Mutations in a minibinder designed against Halolamina deoxyuridine 5'-triphosphate nucleotidohydrolase

Target sequence: MFRSGASLAAGIDGVADDAVQPNGVDLTVAAVFEQTSPGYVGRDGKSVGDRTEVDPHGGDPPIYRLEPGDYVVRYGERLAVPEDSVGFVLPRSTLLRNTCSLDTAVWDAGYEGRGEGLLQVGRAIEIEQGARIGQFVVADADHEGTYDGTYQGEN

Starting binder, 67 residues: NDDELEGGLTLAELRYNIVLFSRKHDQYIEAALAANGEFTPKDRRIIAAYRTAIATLKAMLARRLAQ

Backbone model:
């Protein structure tokens, strides 16, 4: 069972009332970035490459016109993952229907901040600033009582 | 109606995310076993959460299909 959106919104700043859903909280696009230099992943250190914010085209609301490529999106909502739980972002199927994908890392208990996701654009798309592109959900991570599962029983 | 919302999710979103999360669950297990030969406590939390999410999405889908 997912935690209710109302419960999650109590821990999330700036959530619009109509973004609160029975099973989660809708997430909006606040910013889009392109990475402009390589990142680094080492055994003892890591860095994210430089990035440039993509300017939306004018209008009300402003519109991101994205050519095929890989982008980082920043969500408009500060996310909080409660104790003994894991946060996920469910991409909206409209992205898939328009040849895009949205991938967000699994977020462990205690994380709090504005999340980011990888937006991969297969064909050009227009996305309004503030459009809802995903839903933040929280699933309980603990097993209560005796566990009897394939992988835990094998360890 | 695929575009009709169920708890803030469309039928298409339920179907899509069941497949996506099932794949991510299996990939996570494979990666965790390749890295350590066994699950860490963090791995067990994440695997349990994936299973909860998948079961929840499947239950939501089943309710929509029964309507």
């Amino acid at each position: 069972m997912f935690r209710s959106g109302a419960s999650l919104a109590a821990g999330i700043d700036g959530v619009a009332d109509d973004a609160v859903q029975p099973n989660g909280v809708d997430l909006t696009v606040a910013a889009v970035f392109e990475q402009t230099s390589p990142g680094y992943v080492g055994r003892d250190g890591k860095s994210v490459g430089d990035r440039t914010e993509v300017d939306p085209h004018g209008g009300d609301p402003p519109i991101y016109r994205l050519e095929p490529g890989d982008y980082v999106v920043r969500y408009g909502e500060r996310l909080a993952v409660p104790e003994d739980s894991v946060g996920f972002v469910l991409p909206r199927s409209t992205l898939l229907r328009n040849t895009c994908s949205l991938d967000t890392a699994v977020w462990d208990a205690g994380y709090e901040g504005r999340g980011e996701g990888l937006l991969q654009v297969g064909r050009a798309i227009e996305i309004e600033q503030g459009a809802r592109i995903g839903q933040f959900v929280v699933a309980d991570a603990d097993h209560e009582g005796t566990y009897d599962g394939t992988y835990q029983g094998e360890n | 109606n695929d575009d009709e919302l169920e708890g803030g999710l469309t039928l298409a979103e339920l179907r899509y995310n069941i497949v996506l999360f099932s794949r991510k669950h299996d990939q996570y297990i494979e990666a965790a076993l390749a890295a350590n030969g066994e699950f860490t406590p963090k791995d067990r939390r994440i695997i349990a959460a994936y299973r909860t999410a998948i079961a929840t999405l499947k239950a939501m889908l089943a309710r929509r299909l029964a309507q």

The site on the target centred on a hydrophobic strand surface formed by V86, F88, L90 and P91. Binder helix 1 lay against target F88–L96 and D103, while helix 2 met target F2, V86, F88, V106, A139 and A141. The binder's N-terminal loop reached target R92, R97 and Q135. All structures and outcomes here were computed, and none was tested experimentally. Every mutation was made in the binder and compared with the best design so far, called the current lead.

Mutant 1. With K24->M applied, predicted binding was reduced relative to the starting design. K24, in helix 1, had formed a salt bridge with target D103, whereas methionine rested against target T104. A neutral side chain was probably a poor partner for this acidic spot, and a new salt bridge from binder K42 to target D108 did not make up the difference.

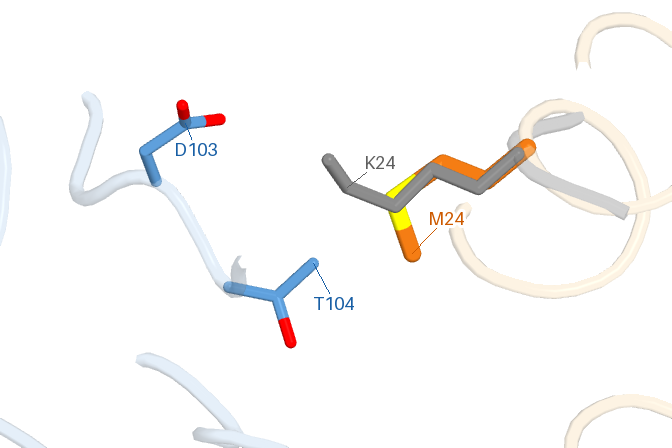
K24->M beside target D103 and T104, with the old side chain in gray, the new one in orange and target residues in blue. Only one of the repeated predictions is pictured each time, with dashes for its possible hydrogen bonds; a bond that most other predictions lack is treated as absent in the text.

Mutant 2. F39->Q with A49->L gave far weaker predicted binding than the current lead. F39, in a loop, had made no consistent target contact, while A49, in helix 2, had sat against target V86, F88 and A141. The mutant could not be placed on the target with confidence. Leucine may have been too bulky, but the two mutations were not separated.

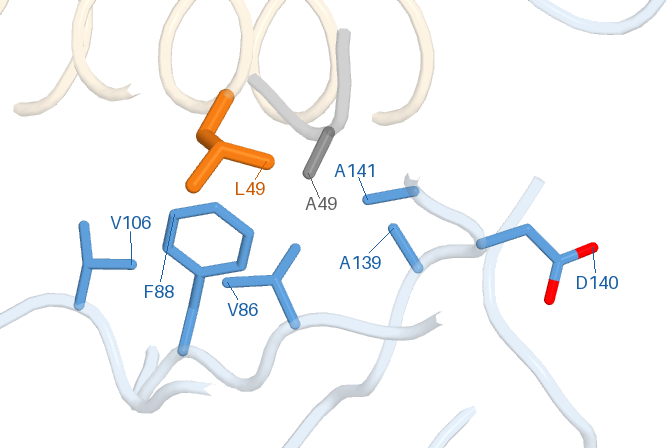
A49->L among target V86, F88, V106 and A141.

Mutant 3. Given L57->A, the binder was expected to fall far short of the current lead. L57, in helix 2, had packed against target F2, and with alanine no reliable binding arrangement emerged. This suggested that a sizeable hydrophobic side chain was needed to cover the aromatic ring.

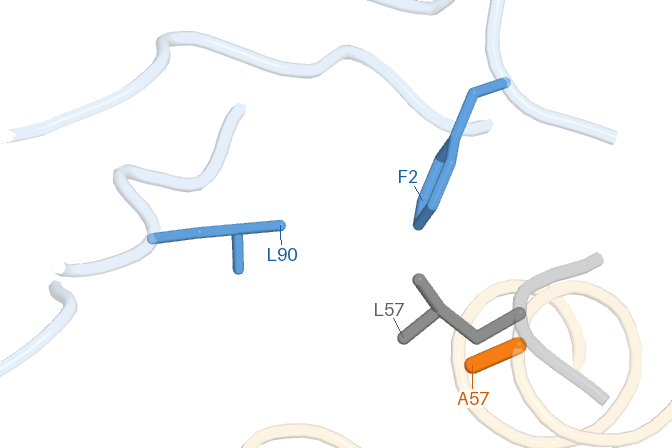
L57->A near target F2 and L90.

Mutant 4. Predicted binding strength for Y16->F was about level with the current lead, which was retained. Y16, in helix 1, had lain against target P91 and L96. Phenylalanine kept both contacts and added target S93, while binder K42 paired with target D108. The tyrosine hydroxyl appeared dispensable on this largely nonpolar patch.

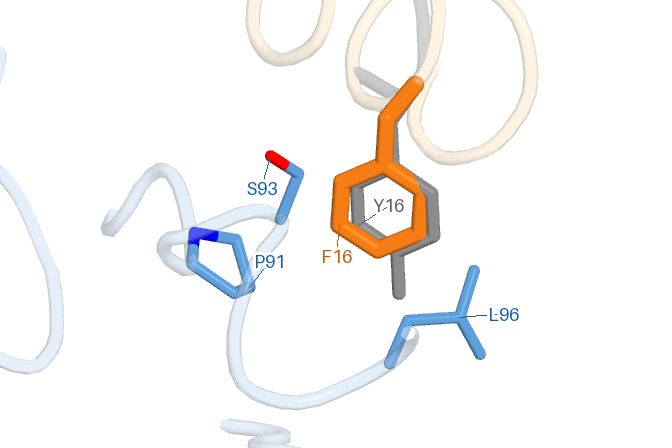
Y16->F with target P91, S93 and L96.

Mutant 5. Once F21->Y was introduced, the modelled interaction strengthened, and this mutant became the current lead. Like phenylalanine, tyrosine at this helix 1 position packed against target F88 and L90. It also contacted target V89 and hydrogen-bonded to its backbone. The hydroxyl plausibly helped by satisfying a polar group on the strand without sacrificing aromatic packing.

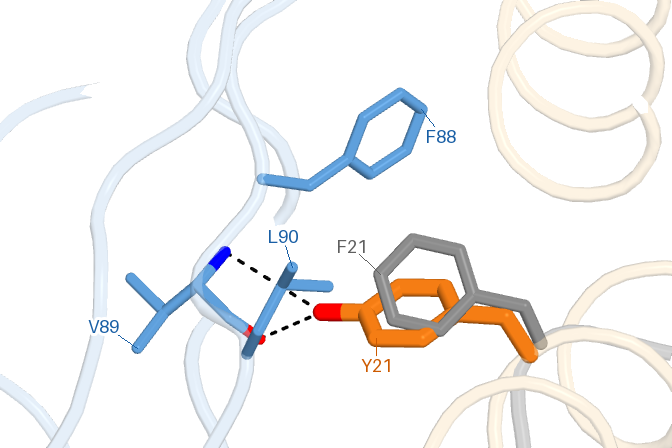
F21->Y against target F88, V89 and L90.

Mutant 6. T56->A was judged roughly neutral for predicted binding and was not carried forward. T56, in helix 2, had touched target M1 and F2 and hydrogen-bonded to the M1 backbone. Alanine kept the packing without the bond, which therefore seemed to contribute little at the target's N-terminus.

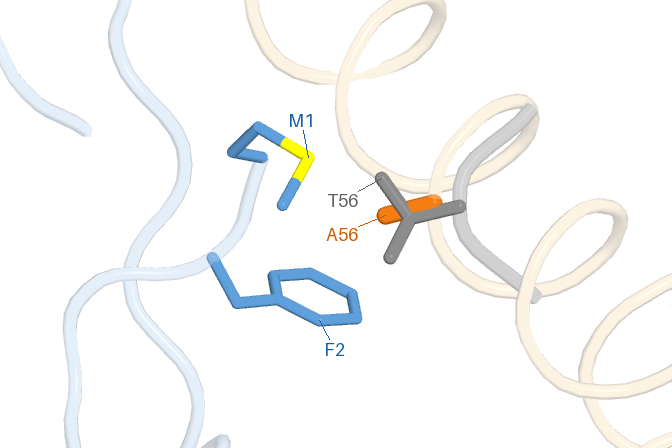
T56->A next to target M1 and F2.

Mutant 7. With L11->R and Y21->F applied, predicted binding was enhanced, and this mutant became the current lead. The return to phenylalanine gave up the contact and hydrogen bond with target V89 but preserved packing on F88 and L90. Neither leucine nor arginine at position 11, in helix 1, engaged the target consistently. Since the new lead differed from the starting design only by L11->R, arginine was the likely source of the gain, although the contacts did not explain it.

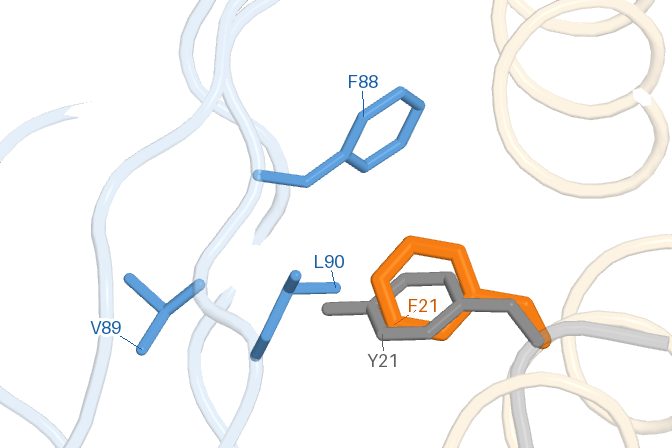
Y21->F against target F88, V89 and L90.

Mutant 8. A49->G bound far more weakly than the current lead in the prediction. Alanine had packed against target V86 and F88, whereas glycine only grazed these residues and A139, D140 and A141. Binder R45 replaced K42 as the partner of target D108, and binder I47 and A48 gained contacts with target Y147 and A141, respectively. Removing the methyl group probably loosened a close fit, and glycine may also have destabilized helix 2.

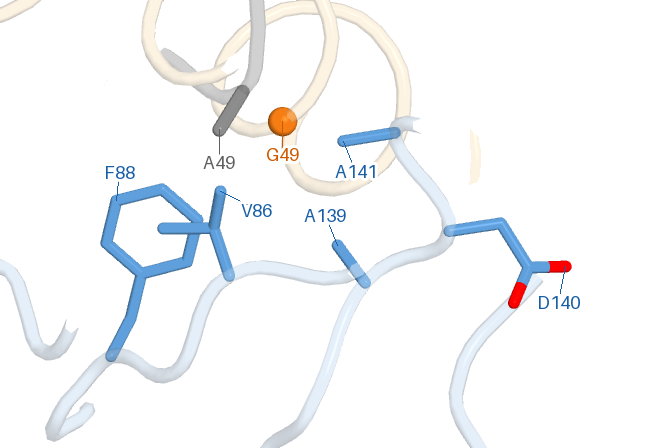
A49->G near target V86, F88 and A139–A141.

Mutant 9. Given R45->L, the binder was expected to fall short of the current lead. In the lead, R45 of helix 2 had touched target A141; leucine met target D84 and V86 instead. Binder A48 gained a contact with target A141, and binder T52 a hydrogen bond to the target D140 backbone. Losing a positive charge near the acidic target residues D84 and D108 may have outweighed these additions, although R45 held no salt bridge in the lead.

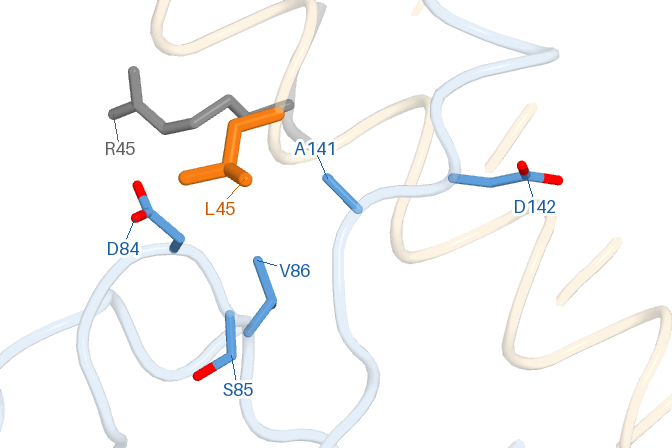
R45->L with target D84, V86 and A141.

Mutant 10. Computed binding strength for A49->Q was far lower than for the current lead. Alanine's packing against target V86 and F88 gave way to a complex that could not be modelled reliably. Glutamine was probably too long and polar for this hydrophobic spot. Together with the glycine and leucine mutants, this pointed to a space closely matched to a methyl group.

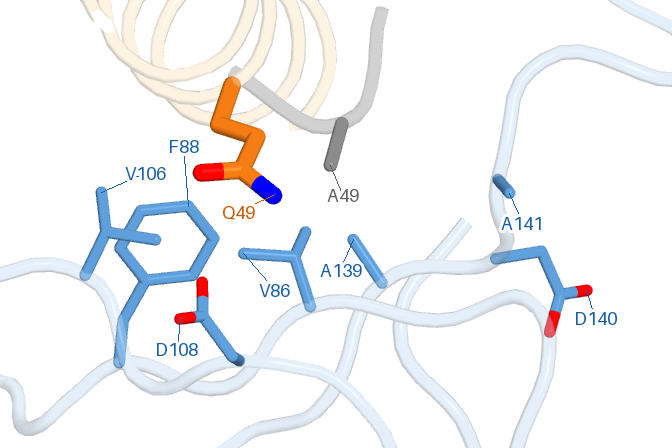
A49->Q among target V86, F88, V106 and A141.

Mutant 11. Once E13->W and D26->S were introduced, both in helix 1, the modelled interaction weakened greatly. E13 had packed against target R92 and S93, forming a salt bridge with the former and a hydrogen bond to the backbone of the latter. Tryptophan instead lay against target L90, S93 and L96 and bonded to the P91 backbone. Binder position 26 had no consistent target contact in either form. The binder shifted, and its loop residues D3, G7 and G8 lost their links to target R97, Q135 and Q21, respectively, while helix 2 gained contacts with target D108 and A141. The bulky indole may have displaced the binder, but its effect was not isolated.

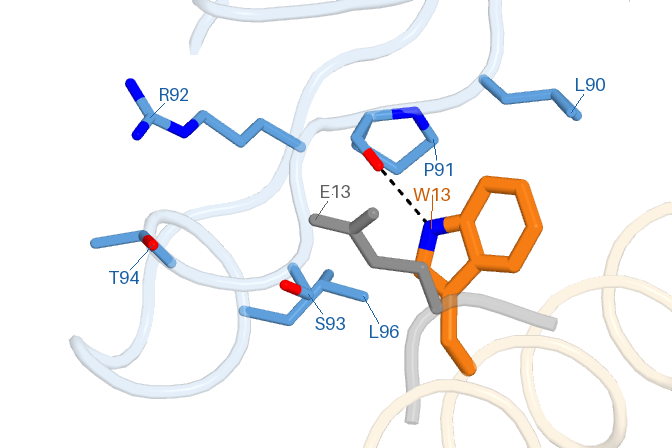
E13->W with target L90, P91, R92, S93 and L96.

Mutant 12. E13->D with N17->R was judged strongly detrimental to predicted binding. Aspartate lost the glutamate's bonds to target R92 and S93 and only brushed S93 and R97. N17, also in helix 1, had hydrogen-bonded to the target P91 backbone; arginine kept its packing on target L90 but bonded to Q135 instead. The binder again shifted and lost the same loop links, despite new bonds from binder R45 and T52 to target D108 and D140. This mutant alone could not show which mutation was responsible.

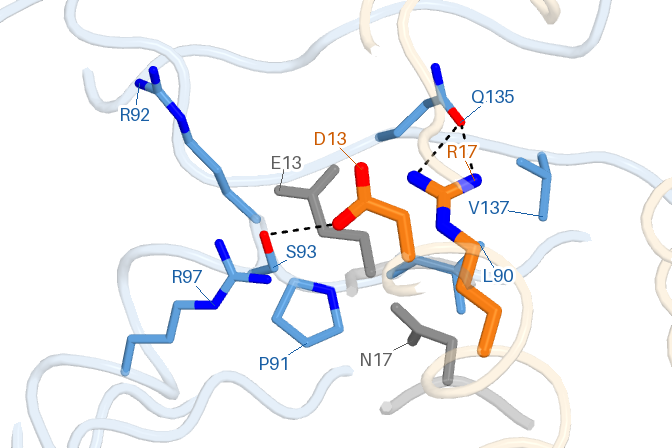
E13->D and N17->R near target L90–S93, R97 and Q135.

Mutant 13. With A53->M applied, predicted binding was sharply reduced. Methionine, in helix 2, contacted target F2 and F88 just as alanine had, but binder D3 lost its salt bridge with target R97 and binder R45 its contact with target A141. The longer side chain may have propped the helix away from the two rings, disturbing distant contacts.

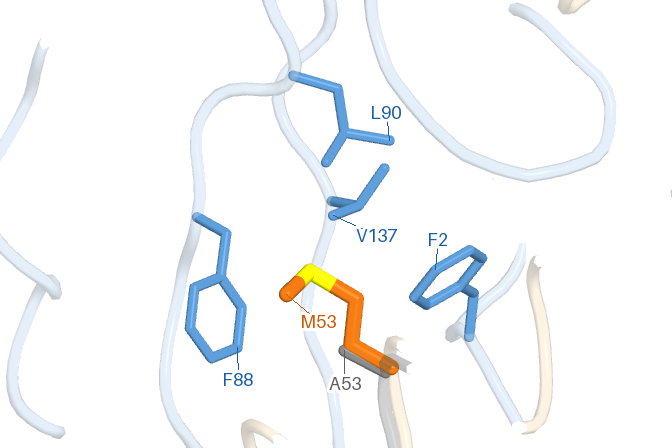
A53->M against target F2 and F88.

Mutant 14. R45->Y gave weaker predicted binding than the current lead. Tyrosine retained arginine's contact with target A141, added D84 and V86, and hydrogen-bonded to the target S85 backbone. As with leucine, added contacts did not help, consistent with a preference for positive charge beside this acidic region.

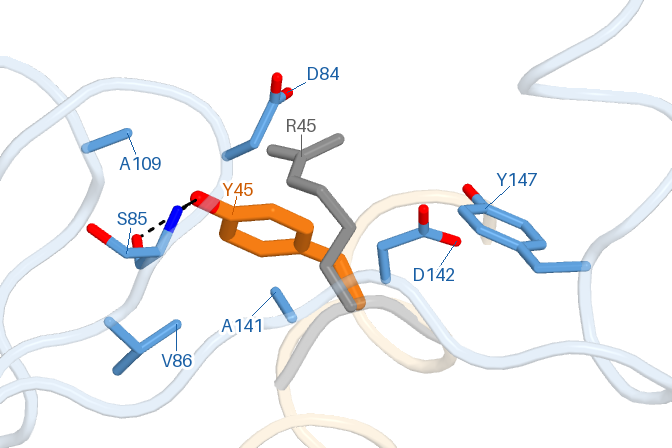
R45->Y with target D84, S85, V86 and A141.

Mutant 15. Given G7->V, the binder was expected to fall well short of the current lead. The backbone of G7, in the N-terminal loop, had hydrogen-bonded to target Q135. Valine lost that bond and leaned on target Q21, and the salt bridge from binder D3 to target R97 disappeared. A branched side chain probably hindered a loop shape that glycine adopted easily.

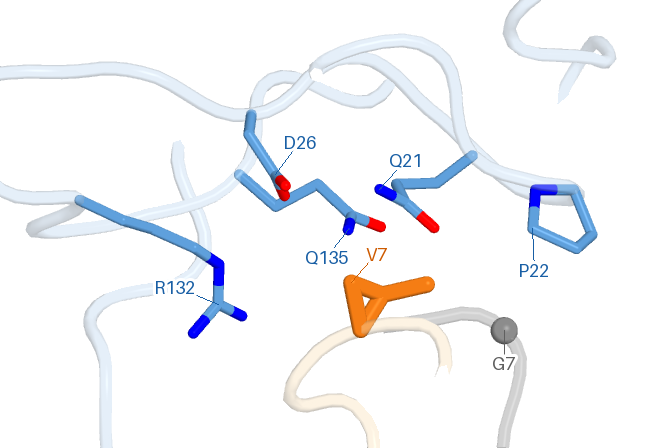
G7->V near target Q21 and Q135, with the old binder superimposed on the new pose.

Mutant 16. Predicted binding strength for E13->D was higher than for the current lead, which this mutant replaced. Aspartate gave up the packing on target R92 and S93 and the R92 salt bridge, but kept the hydrogen bond to the S93 backbone and added one to its side chain. The shorter acid seemed well suited to this helical serine. The result also implicated N17->R, alone or in combination, in the decline of mutant 12.

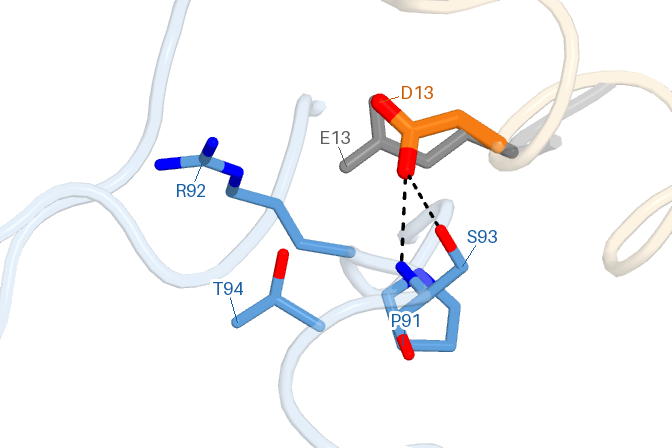
E13->D beside target R92 and S93.

The best design overall was mutant 16, which carried L11->R and E13->D and was predicted to bind far better than the starting design, with a confidently modelled interface.

Final binder: NDDELEGGLTRADLRYNIVLFSRKHDQYIEAALAANGEFTPKDRRIIAAYRTAIATLKAMLARRLAQ

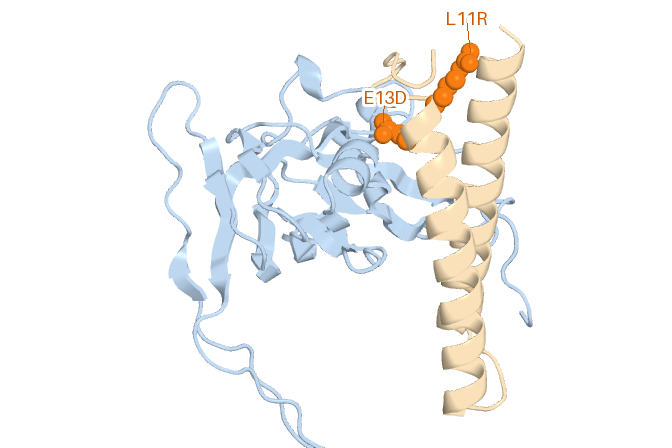
The whole final complex, with the target in pale blue, the binder in pale orange and the side chains that differ from the start as orange spheres.

The predictions favored close hydrophobic packing over target F2 and V86–P91. This called for alanine at binder positions 49 and 53, a larger nonpolar residue such as leucine at 57, and aromatic rings at 16 and 21, where both phenylalanine and tyrosine were accommodated. Binder L9, L20, Y50 and M60 also contributed packing but were not varied, and position 56 tolerated alanine.

Around this core, the predictions favored aspartate at binder position 13 for target S93, asparagine at 17 for the target P91 backbone, lysine at 24 for target D103, and arginine at 11 and 45. Glycine at 7 suited the loop that reached target Q21, R97 and Q135. The changes to avoid were added bulk at 7, 49 or 53, trimming of 49 or 57, and removal of the positive charge at 24 or 45.